# Substitutions in an antibody Fv against a Roseateles lipoprotein

The starting design is an antibody Fv with a heavy chain (HC) and a light chain (LC), set against the Lipoprotein SmpA/OmlA domain-containing protein from Roseateles. Every structure and outcome here is computed, not measured.

Target: MSARRTRGPVSRRQLLLGLAALAAGCAMTPAIRHDQLSLLSKGQTPAQVQALLGLPPLAQRSLTVEGRTLELHRYVLMTGSQPEVYVLAYEWGRLLYWGSIPEFKRQADPDLVRAITMMVGV

Starting design: VH: EVKLQESGGGLVQPGGSMKLSCVASGFTLSDTLMSWVRQSPEKGLEWVAEIGPGPNNVATHYAESVKGKFIISRDDSKSRLYLQMNSLRAEDTGIYYCVLFDFNGPPVDYWGQGTSVTVSS VL: DIQLTQSPAFMAASPGEKVTITCSVSSSISTSSLHWYQQKSETSPKPWIYGTSNLASGVPVRFSGSGSGTSYSLTISSMEAEDAATYYCQQTYEPPVTFGGGTKLEIK

The predicted pose of the binder on its target:
């Protein structure tokens, strides 16, 4: 309950617990399969992606970062029986990048790193 | 410096064919989405076709009005976009713009100056 | 197909007036997928506002954009003679990419 007081309350433990809770909860919800990732390509529109994946995102958020408007769509990805939070990023209405939270955080583009950080609340 | 320059327009009779070209200087085309957009007084701005990024599994899409008549293609080694236009009709008359969104560039597209296509007898 | 309806089709404004141009979208789209272009006579359209509210490079700060869902607008806080042009909205949310019919803005 003390997470709002300092940057410390949104710790790596709280972040990991949040991610674990999302993954565990999403094991009972519609998820994308790993083999569907090969259907994704840069430049696809959100409507094209939803048709290809066969389901809507669990959440979506528009963020403005350094004068760029990024649209982030959250999914659950199943690799075997292991659920994982998976995020699709759009710019100019076109698919730019997709990956897990750790993959976003490793991007050379600092605006993608900032956007995923804003999305997950840390 | 980045630059888009269209060519190949002109006058053509109904039923004829024409191939438009666009040189896209300063881009890595495999990291771009490229399109042809035309403009006429009667229909305004009309998206015609697009070709997606990547050297593999390149997707193309066409407006219904030109499907089966026009073919978009790209030569990445020559930094060129093409539009082969067949079975031309009067309603295909307009200014054709080469348009490019660079996924490695600013979050706006680039537009050429356009090339004029007139389909008339 | 997603239809974009701009209003008004034609408008004249005196220097210093506030101008608002609207773009109505036939179904809800993401704010990242709605864009505005300025076109002057004998030139190609120029990116003006992208992702609903971001000004393209070189666009004066008197311009702004807003909206969500099916209703979007471009606003000029104080009209200047150089703002006379035709403005188009565009969506890139769903193929085919579509444009509004344009709003021709003139100076009084």
């Amino acid at each position: 309950m003390s997470a709002r007081r300092t940057r410390g309350p949104v710790s790596r433990r709280q972040l990991l617990l949040g991610l674990a809770a999302l993954a565990a909860g999403c094991a009972m919800t519609p998820a994308i399969r790993h083999d569907q990732l090969s259907l994704l390509s840069k430049g696809q529109t959100p409507a094209q992606v939803q048709a290809l994946l066969g389901l809507p995102p669990l959440a979506q958020r528009s963020l403005t970062v350094e004068g760029r408007t990024l649209e982030l769509h959250r999914y659950v990805l199943m690799t075997g029986s292991q659920p994982e939070v998976y995020v699709l990023a759009y710019e100019w209405g076109r698919l730019l990048y997709w990956g897990s939270i750790p993959e976003f955080k490793r991007q050379a583009d600092p605006d993608l790193v900032r956007a995923i950080t804003m999305m997950v609340g840390v | 410096e980045v630059k888009l320059q269209e060519s190949g327009g002109g006058l053509v009779q109904p039923g004829g064919s024409m191939k438009l070209s666009c040189v896209a200087s300063g881009f890595t085309l495999s990291d771009t989405l490229m399109s042809w957009v035309r403009q006429s007084p009667e229909k305004g701005l009309e998206w015609v076709a697009e070709i997606g990024p990547g050297p593999n599994n390149v997707a193309t899409h066409y407006a219904e009005s030109v499907k089966g008549k026009f073919i978009i293609s790209r030569d990445d080694s020559k930094s060129r976009l093409y539009l082969q236009m067949n079975s031309l009709r009067a309603e295909d008359t307009g200014i054709y713009y080469c348009v490019l969104f660079d996924f490695n560039g600013p979050p706006v597209d680039y537009w050429g100056q356009g090339t004029s296509v007139t389909v008339s007898s | 197909d997603i239809q974009l309806t701009q209003s008004p089709a034609f408008m004249a404004a005196s220097p210093g007036e506030k101008v608002t141009i609207t773009c109505s979208v036939s179904s809800s789209i993401s704010t990242s997928s709605l864009h505005w272009y300025q076109q002057k006579s004998e030139t190609s359209p120029k990116p003006w506002i992208y992702g609903t509210s971001n000004l393209a490079s070189g666009v004066p700060v008197r311009f702004s954009g807003s909206g969500s869902g099916t209703s979007y607008s471009l606003t000029i806080s104080s009209m200047e003679a150089e703002d006379a042009a035709t403005y188009y909205c565009q969506q890139t949310y769903e193929p085919p990419v579509t444009f509004g019919g344009g709003t021709k803005l003139e100076i009084k």

Numbering runs sequentially along each chain. HC F101, HC D109, LC H35 and LC Y50 surround target W92. Nearby, target R94 forms a salt bridge with HC E50 and lies against HC L33 and F103. The third LC loop follows target T45 to Q48, while the first two hydrogen-bond to target S62, T69 and G93.

## Step 1: LC S32→T / E94→Q

Is the predicted verdict on this pair better, worse or a tie?

Result: Far worse than the start. LC S32 originally shares a backbone hydrogen bond with target G93, and LC E94 rests on target A47. The variant cannot be placed reliably, so contacts do not explain the loss.

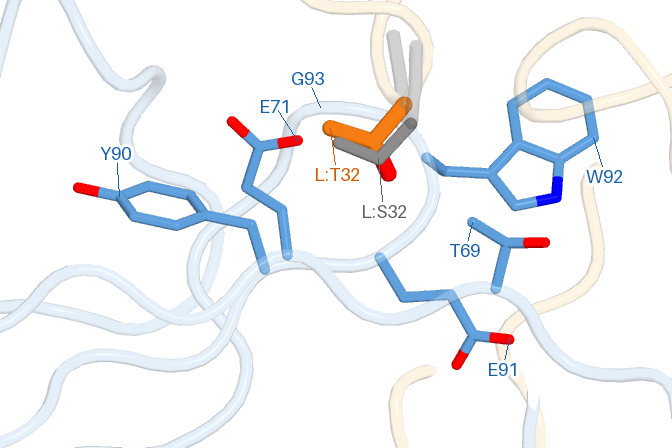
LC S32→T near target E71 and G93, with the old side chain gray, the new one orange and target residues blue. In every panel, a dashed line is a polar contact in that particular model; the description keeps to bonds found in a majority of the models.

## Step 2: LC S30→K

Does this lysine compromise predicted binding?

Result: Yes, severely. The serine only grazes target E71. Lysine might seem a natural partner for that acid, yet no dependable pose emerges. Its length may be hard to accommodate.

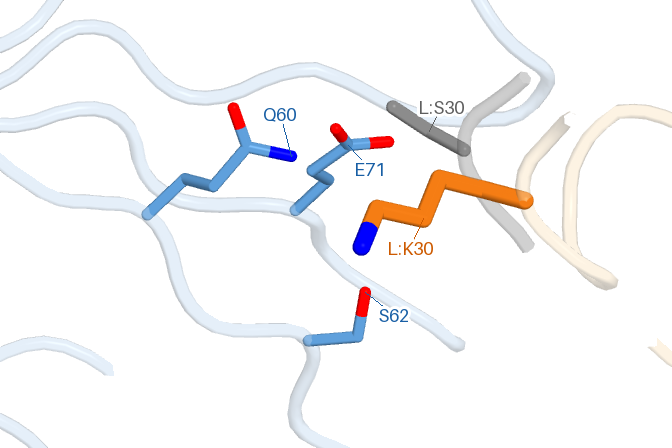
LC S30→K beside target Q60, S62 and E71.

## Step 3: LC S32→G / S33→G / N54→T

Imagine the start with only these substitutions. How would predicted affinity compare?

Result: Much lower. At the start, LC S32 bonds to target G93, LC S33 skims target P46 and G93, and LC N54 hydrogen-bonds to target T69. The new pose is uncertain. Glycines may loosen the loop, or threonine may miss the bond.

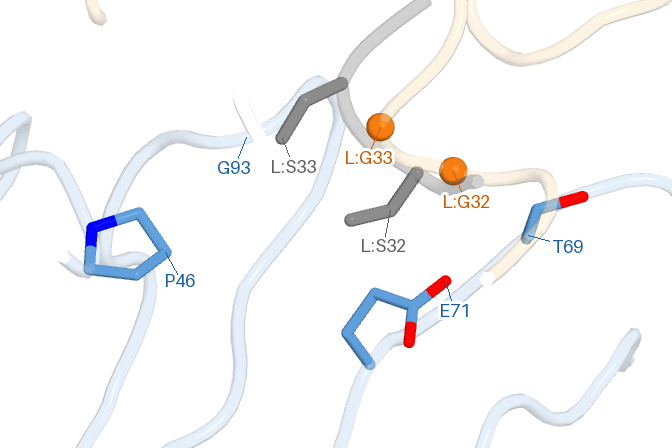
LC S32→G / S33→G near target P46, E71 and G93.

## Step 4: LC T92→F / P95→L

Does this pair improve predicted binding?

Result: No, it makes it worse. LC F92 lies against target G93 and R94 but lacks threonine's hydrogen bond to the target W92 backbone, which LC H35 now bonds instead. LC L95 keeps target Q48 and adds target T45. Contacts with target K42, A47 and L96 are lost elsewhere, suggesting that the added bulk shifts the fit.

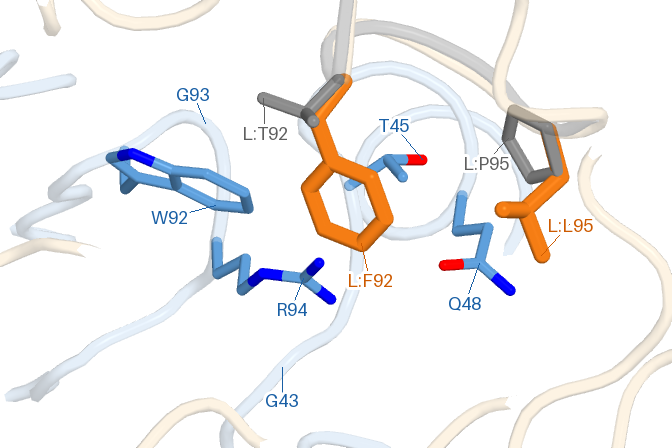
LC T92→F / P95→L with target T45, Q48, G93 and R94.

## Step 5: LC N54→Y

Which prediction fits this variant: better, worse or tie?

Result: Worse, by a wide margin. Asparagine hydrogen-bonds to target T69, whereas the tyrosine variant has no trustworthy pose. A large ring probably cannot stand in for the small amide.

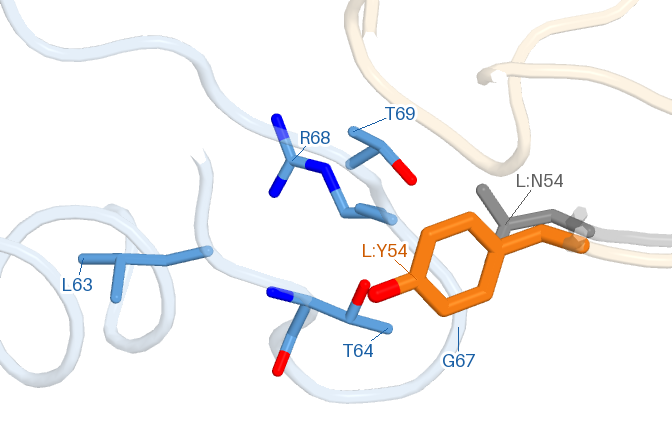
LC N54→Y, laid onto the earlier pose, near target G67, R68 and T69.

## Step 6: LC S30→V / Y50→V

Do these valines compromise predicted binding?

Result: Yes, and the start remains the best design so far. LC V30 sits more firmly on target E71. LC V50 still meets target W92 but loses tyrosine's hydrogen bond to the target G67 backbone. Among other shifts, HC F103 leaves target K42 and G43. Either loss could contribute.

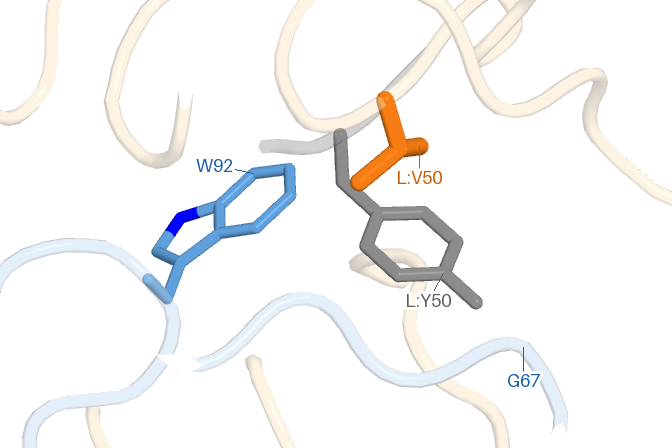
LC Y50→V with target G67 and W92.

## Step 7: HC F101→L

Suppose only this residue changes. How would predicted affinity compare with the start?

Result: Higher, and the substitution is carried forward. Phenylalanine contacts target W92, while leucine reaches target R94 as well. LC H35 gains a hydrogen bond to the target W92 backbone, and HC P106 and P107 meet target R68 and L96, respectively. The smaller hydrophobic side chain may let the loops settle closer.

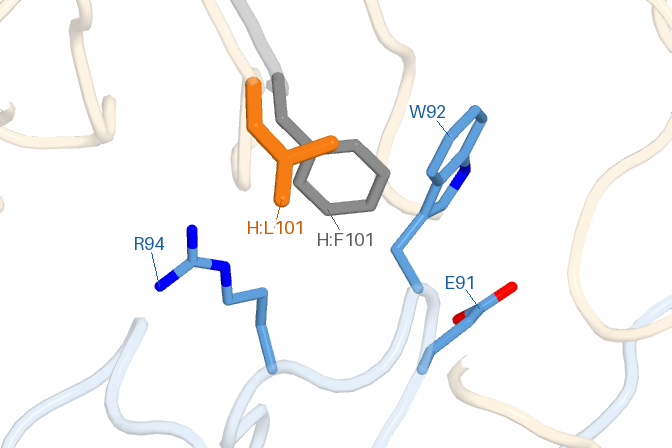
HC F101→L with target E91, W92 and R94.

## Step 8: HC L33→E / HC F103→E / LC N54→Y

Does this combination improve predicted binding?

Result: No, it falls far below the step 7 design. The glutamates replace hydrophobic residues flanking target R94, and tyrosine replaces the asparagine bonded to target T69. No reliable pose remains. LC N54→Y was already damaging alone, so the cost of the glutamates is unknown.

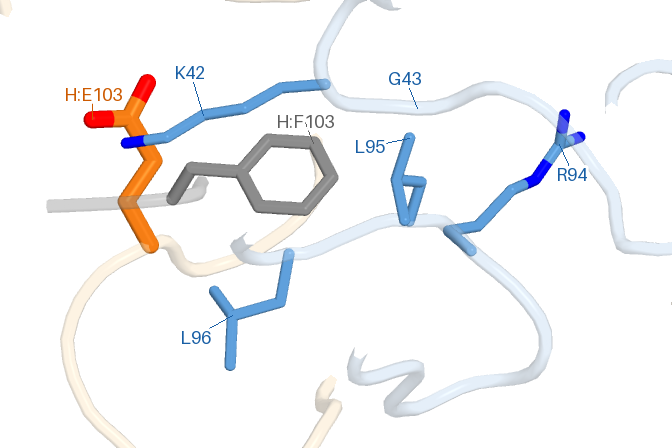
HC F103→E, laid onto the earlier pose, among target K42, G43, R94 and L96.

## Step 9: HC P106→G / LC T31→G

Would you expect better, worse or a tie from these glycines?

Result: The prediction is much worse. HC P106 leans on target R68, and LC T31 hydrogen-bonds to target S62. The variant's placement is unresolved, but losing both side chains and loosening both loops could account for the drop.

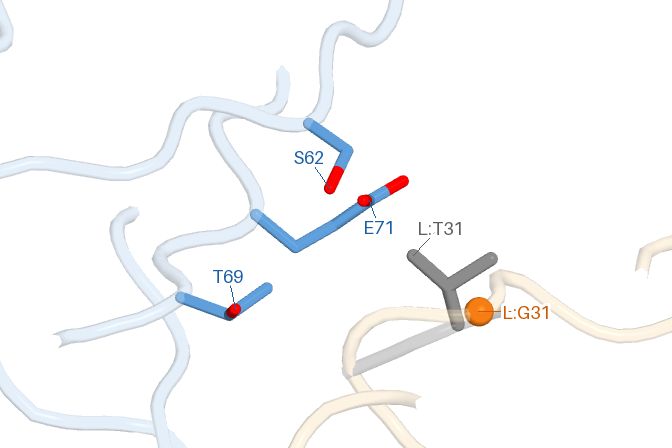
LC T31→G, laid onto the earlier pose, near target S62, T69 and E71.

## Step 10: HC P106→R / LC P95→I / LC V97→I

Do these substitutions compromise predicted binding?

Result: No, they strengthen it, and all are kept. HC R106 adds a hydrogen bond to the target E66 backbone and stays against target R68 despite their like charges. LC I95 retains proline's contacts with target T45 and Q48. LC I97 presses on target R94, which valine scarcely reaches. The gain cannot be assigned to one substitution.

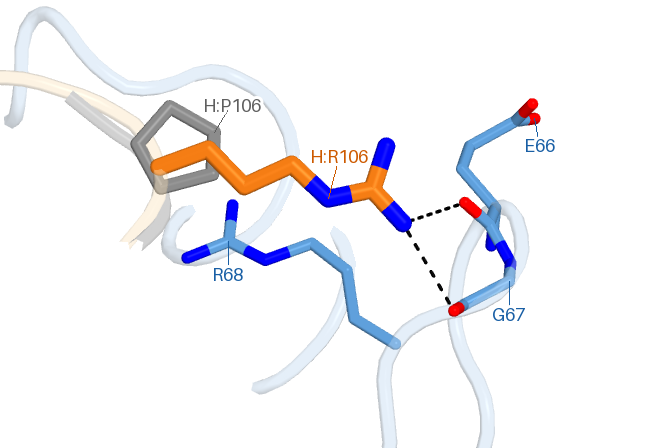
HC P106→R with target E66, G67 and R68.

## Step 11: HC L33→F / HC E50→V / LC S32→D

Picture the best design so far with these changes. Where would predicted affinity lie?

Result: Far lower. HC V50 cannot keep glutamate's salt bridge to target R94, and HC F33 adds bulk where leucine meets that arginine. LC D32 puts an acid near target E71, at the position bonded to target G93. Each is a plausible cause, but there is no credible pose to inspect.

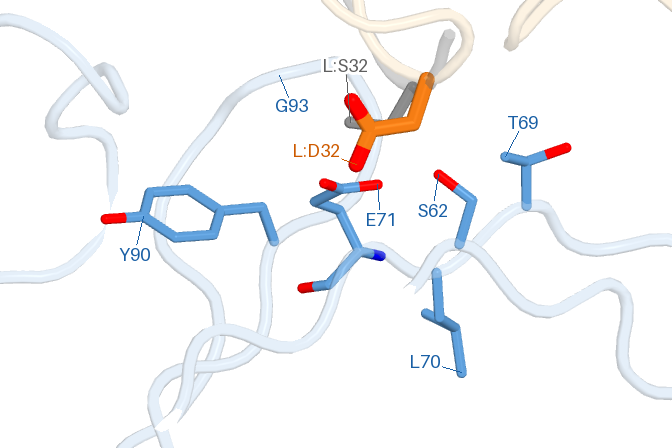
LC S32→D, laid onto the earlier pose, near target T69, E71 and G93.

## Step 12: HC D109→E / LC A56→L

Is predicted binding improved by this pair?

Result: Yes, and both are carried forward. HC E109 lies against target W92 as aspartate did, and LC L56 just brushes that tryptophan, whereas alanine had no steady contact. LC Y50 gains a hydrogen bond to target E91, although LC S30 and N54 lose some packing. The longer side chains may refine the fit around target W92.

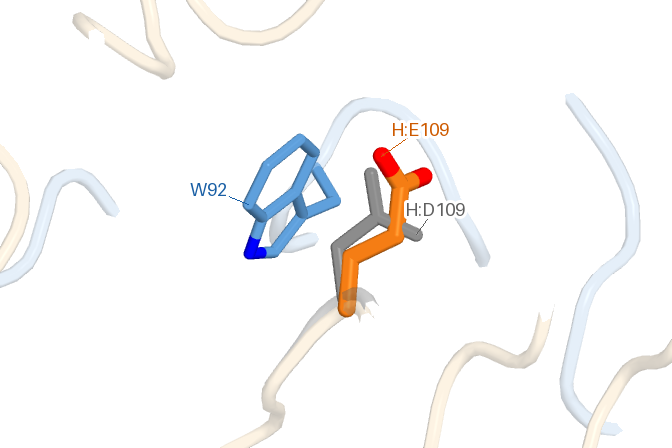
HC D109→E beside target W92.

## Step 13: HC R106→A / LC Y93→F

Against the step 12 design, is the prediction better, worse or a tie?

Result: A tie, so neither is kept. HC A106 still touches target R68 but gives up arginine's hydrogen bond to target E66 and salt bridge to target D111. HC D31 also loses a salt bridge to target K42. LC F93 preserves the backbone bonds to target T45 and A47, suggesting that tyrosine's hydroxyl is dispensable.

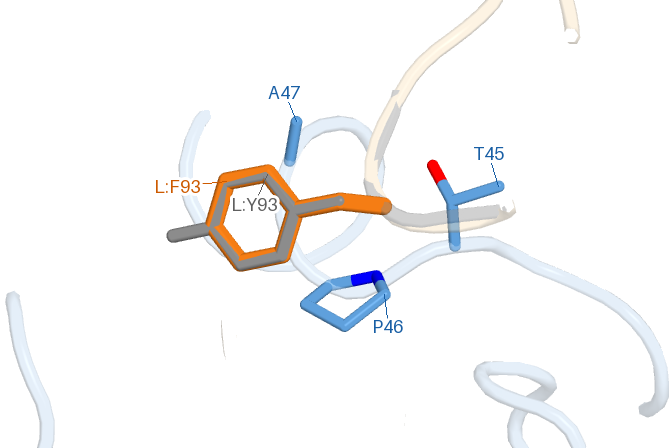
LC Y93→F with target T45, P46 and A47.

## Step 14: LC S53→T / I97→T

Do these threonines compromise predicted binding?

Result: No, it stays about the same, and they are not adopted. LC T53 skims target T69, as serine does, and also target T64. LC I97 by now only grazes target T45 and R94, and threonine keeps the latter contact. Such faint contacts probably contribute little.

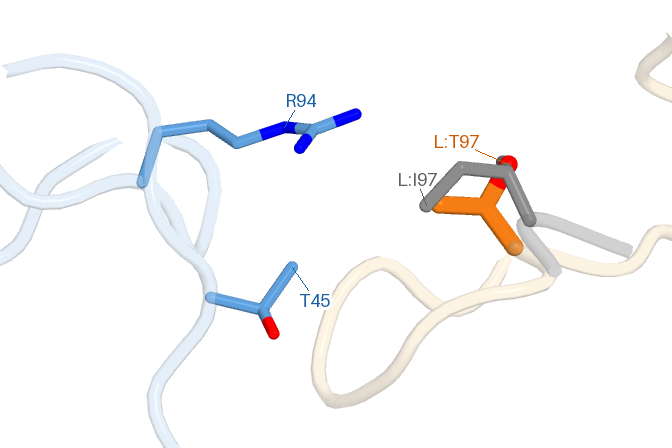
LC I97→T near target T45 and R94.

## Step 15: HC R106→A

Imagine this substitution alone in the best design so far. How would predicted affinity compare?

Result: Roughly unchanged, so arginine stays. Alanine again keeps contact with target R68 and loses the bonds to target E66 and D111. Relief from repulsion by target R68 may offset that loss.

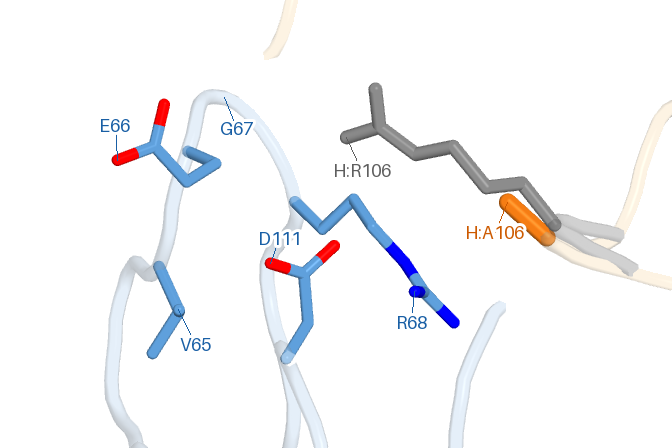
HC R106→A with target E66, R68 and D111.

## The final design

The overall best comes from step 12 and is predicted to bind far better than the start. It carries HC F101→L / P106→R / D109→E and LC A56→L / P95→I / V97→I.

Final design: VH: EVKLQESGGGLVQPGGSMKLSCVASGFTLSDTLMSWVRQSPEKGLEWVAEIGPGPNNVATHYAESVKGKFIISRDDSKSRLYLQMNSLRAEDTGIYYCVLLDFNGRPVEYWGQGTSVTVSS VL: DIQLTQSPAFMAASPGEKVTITCSVSSSISTSSLHWYQQKSETSPKPWIYGTSNLLSGVPVRFSGSGSGTSYSLTISSMEAEDAATYYCQQTYEIPITFGGGTKLEIK

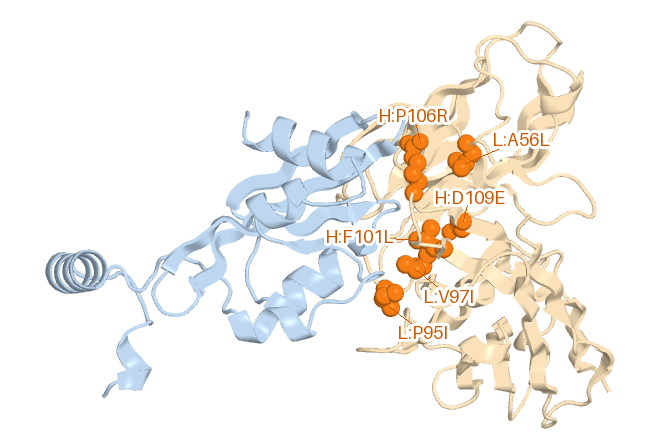
The final complex, with the target pale blue, the binder pale orange and side chains that differ from the start as orange spheres.

## What this target wants

The confidently modelled final interface centers on target W92 and R94. The predictions favor leucine over phenylalanine at HC 101, the only gain traced to a single substitution. Around target W92, they favor HC E109 and LC L56 as a pair, alongside LC H35, Y50 and the small, polar T92. Around target R94, every improved design retains acidic HC E50 and hydrophobic HC L33 and F103, though none is tested alone.

Along target S62, T69 and E71, the predictions favor small hydrogen-bonding residues: LC S30, T31, S32 and N54. LC 93 holds target T45 and A47 through its backbone and appears to accept tyrosine or phenylalanine. HC 106 and LC 53 and 97 also show some tolerance.

The clearest things to avoid are lysine at LC 30 and tyrosine at LC 54. The predictions also disfavor combinations that put glycine in the first LC loop, replace LC S32, or remove the hydrogen-bonding side chains of LC Y50 and T92.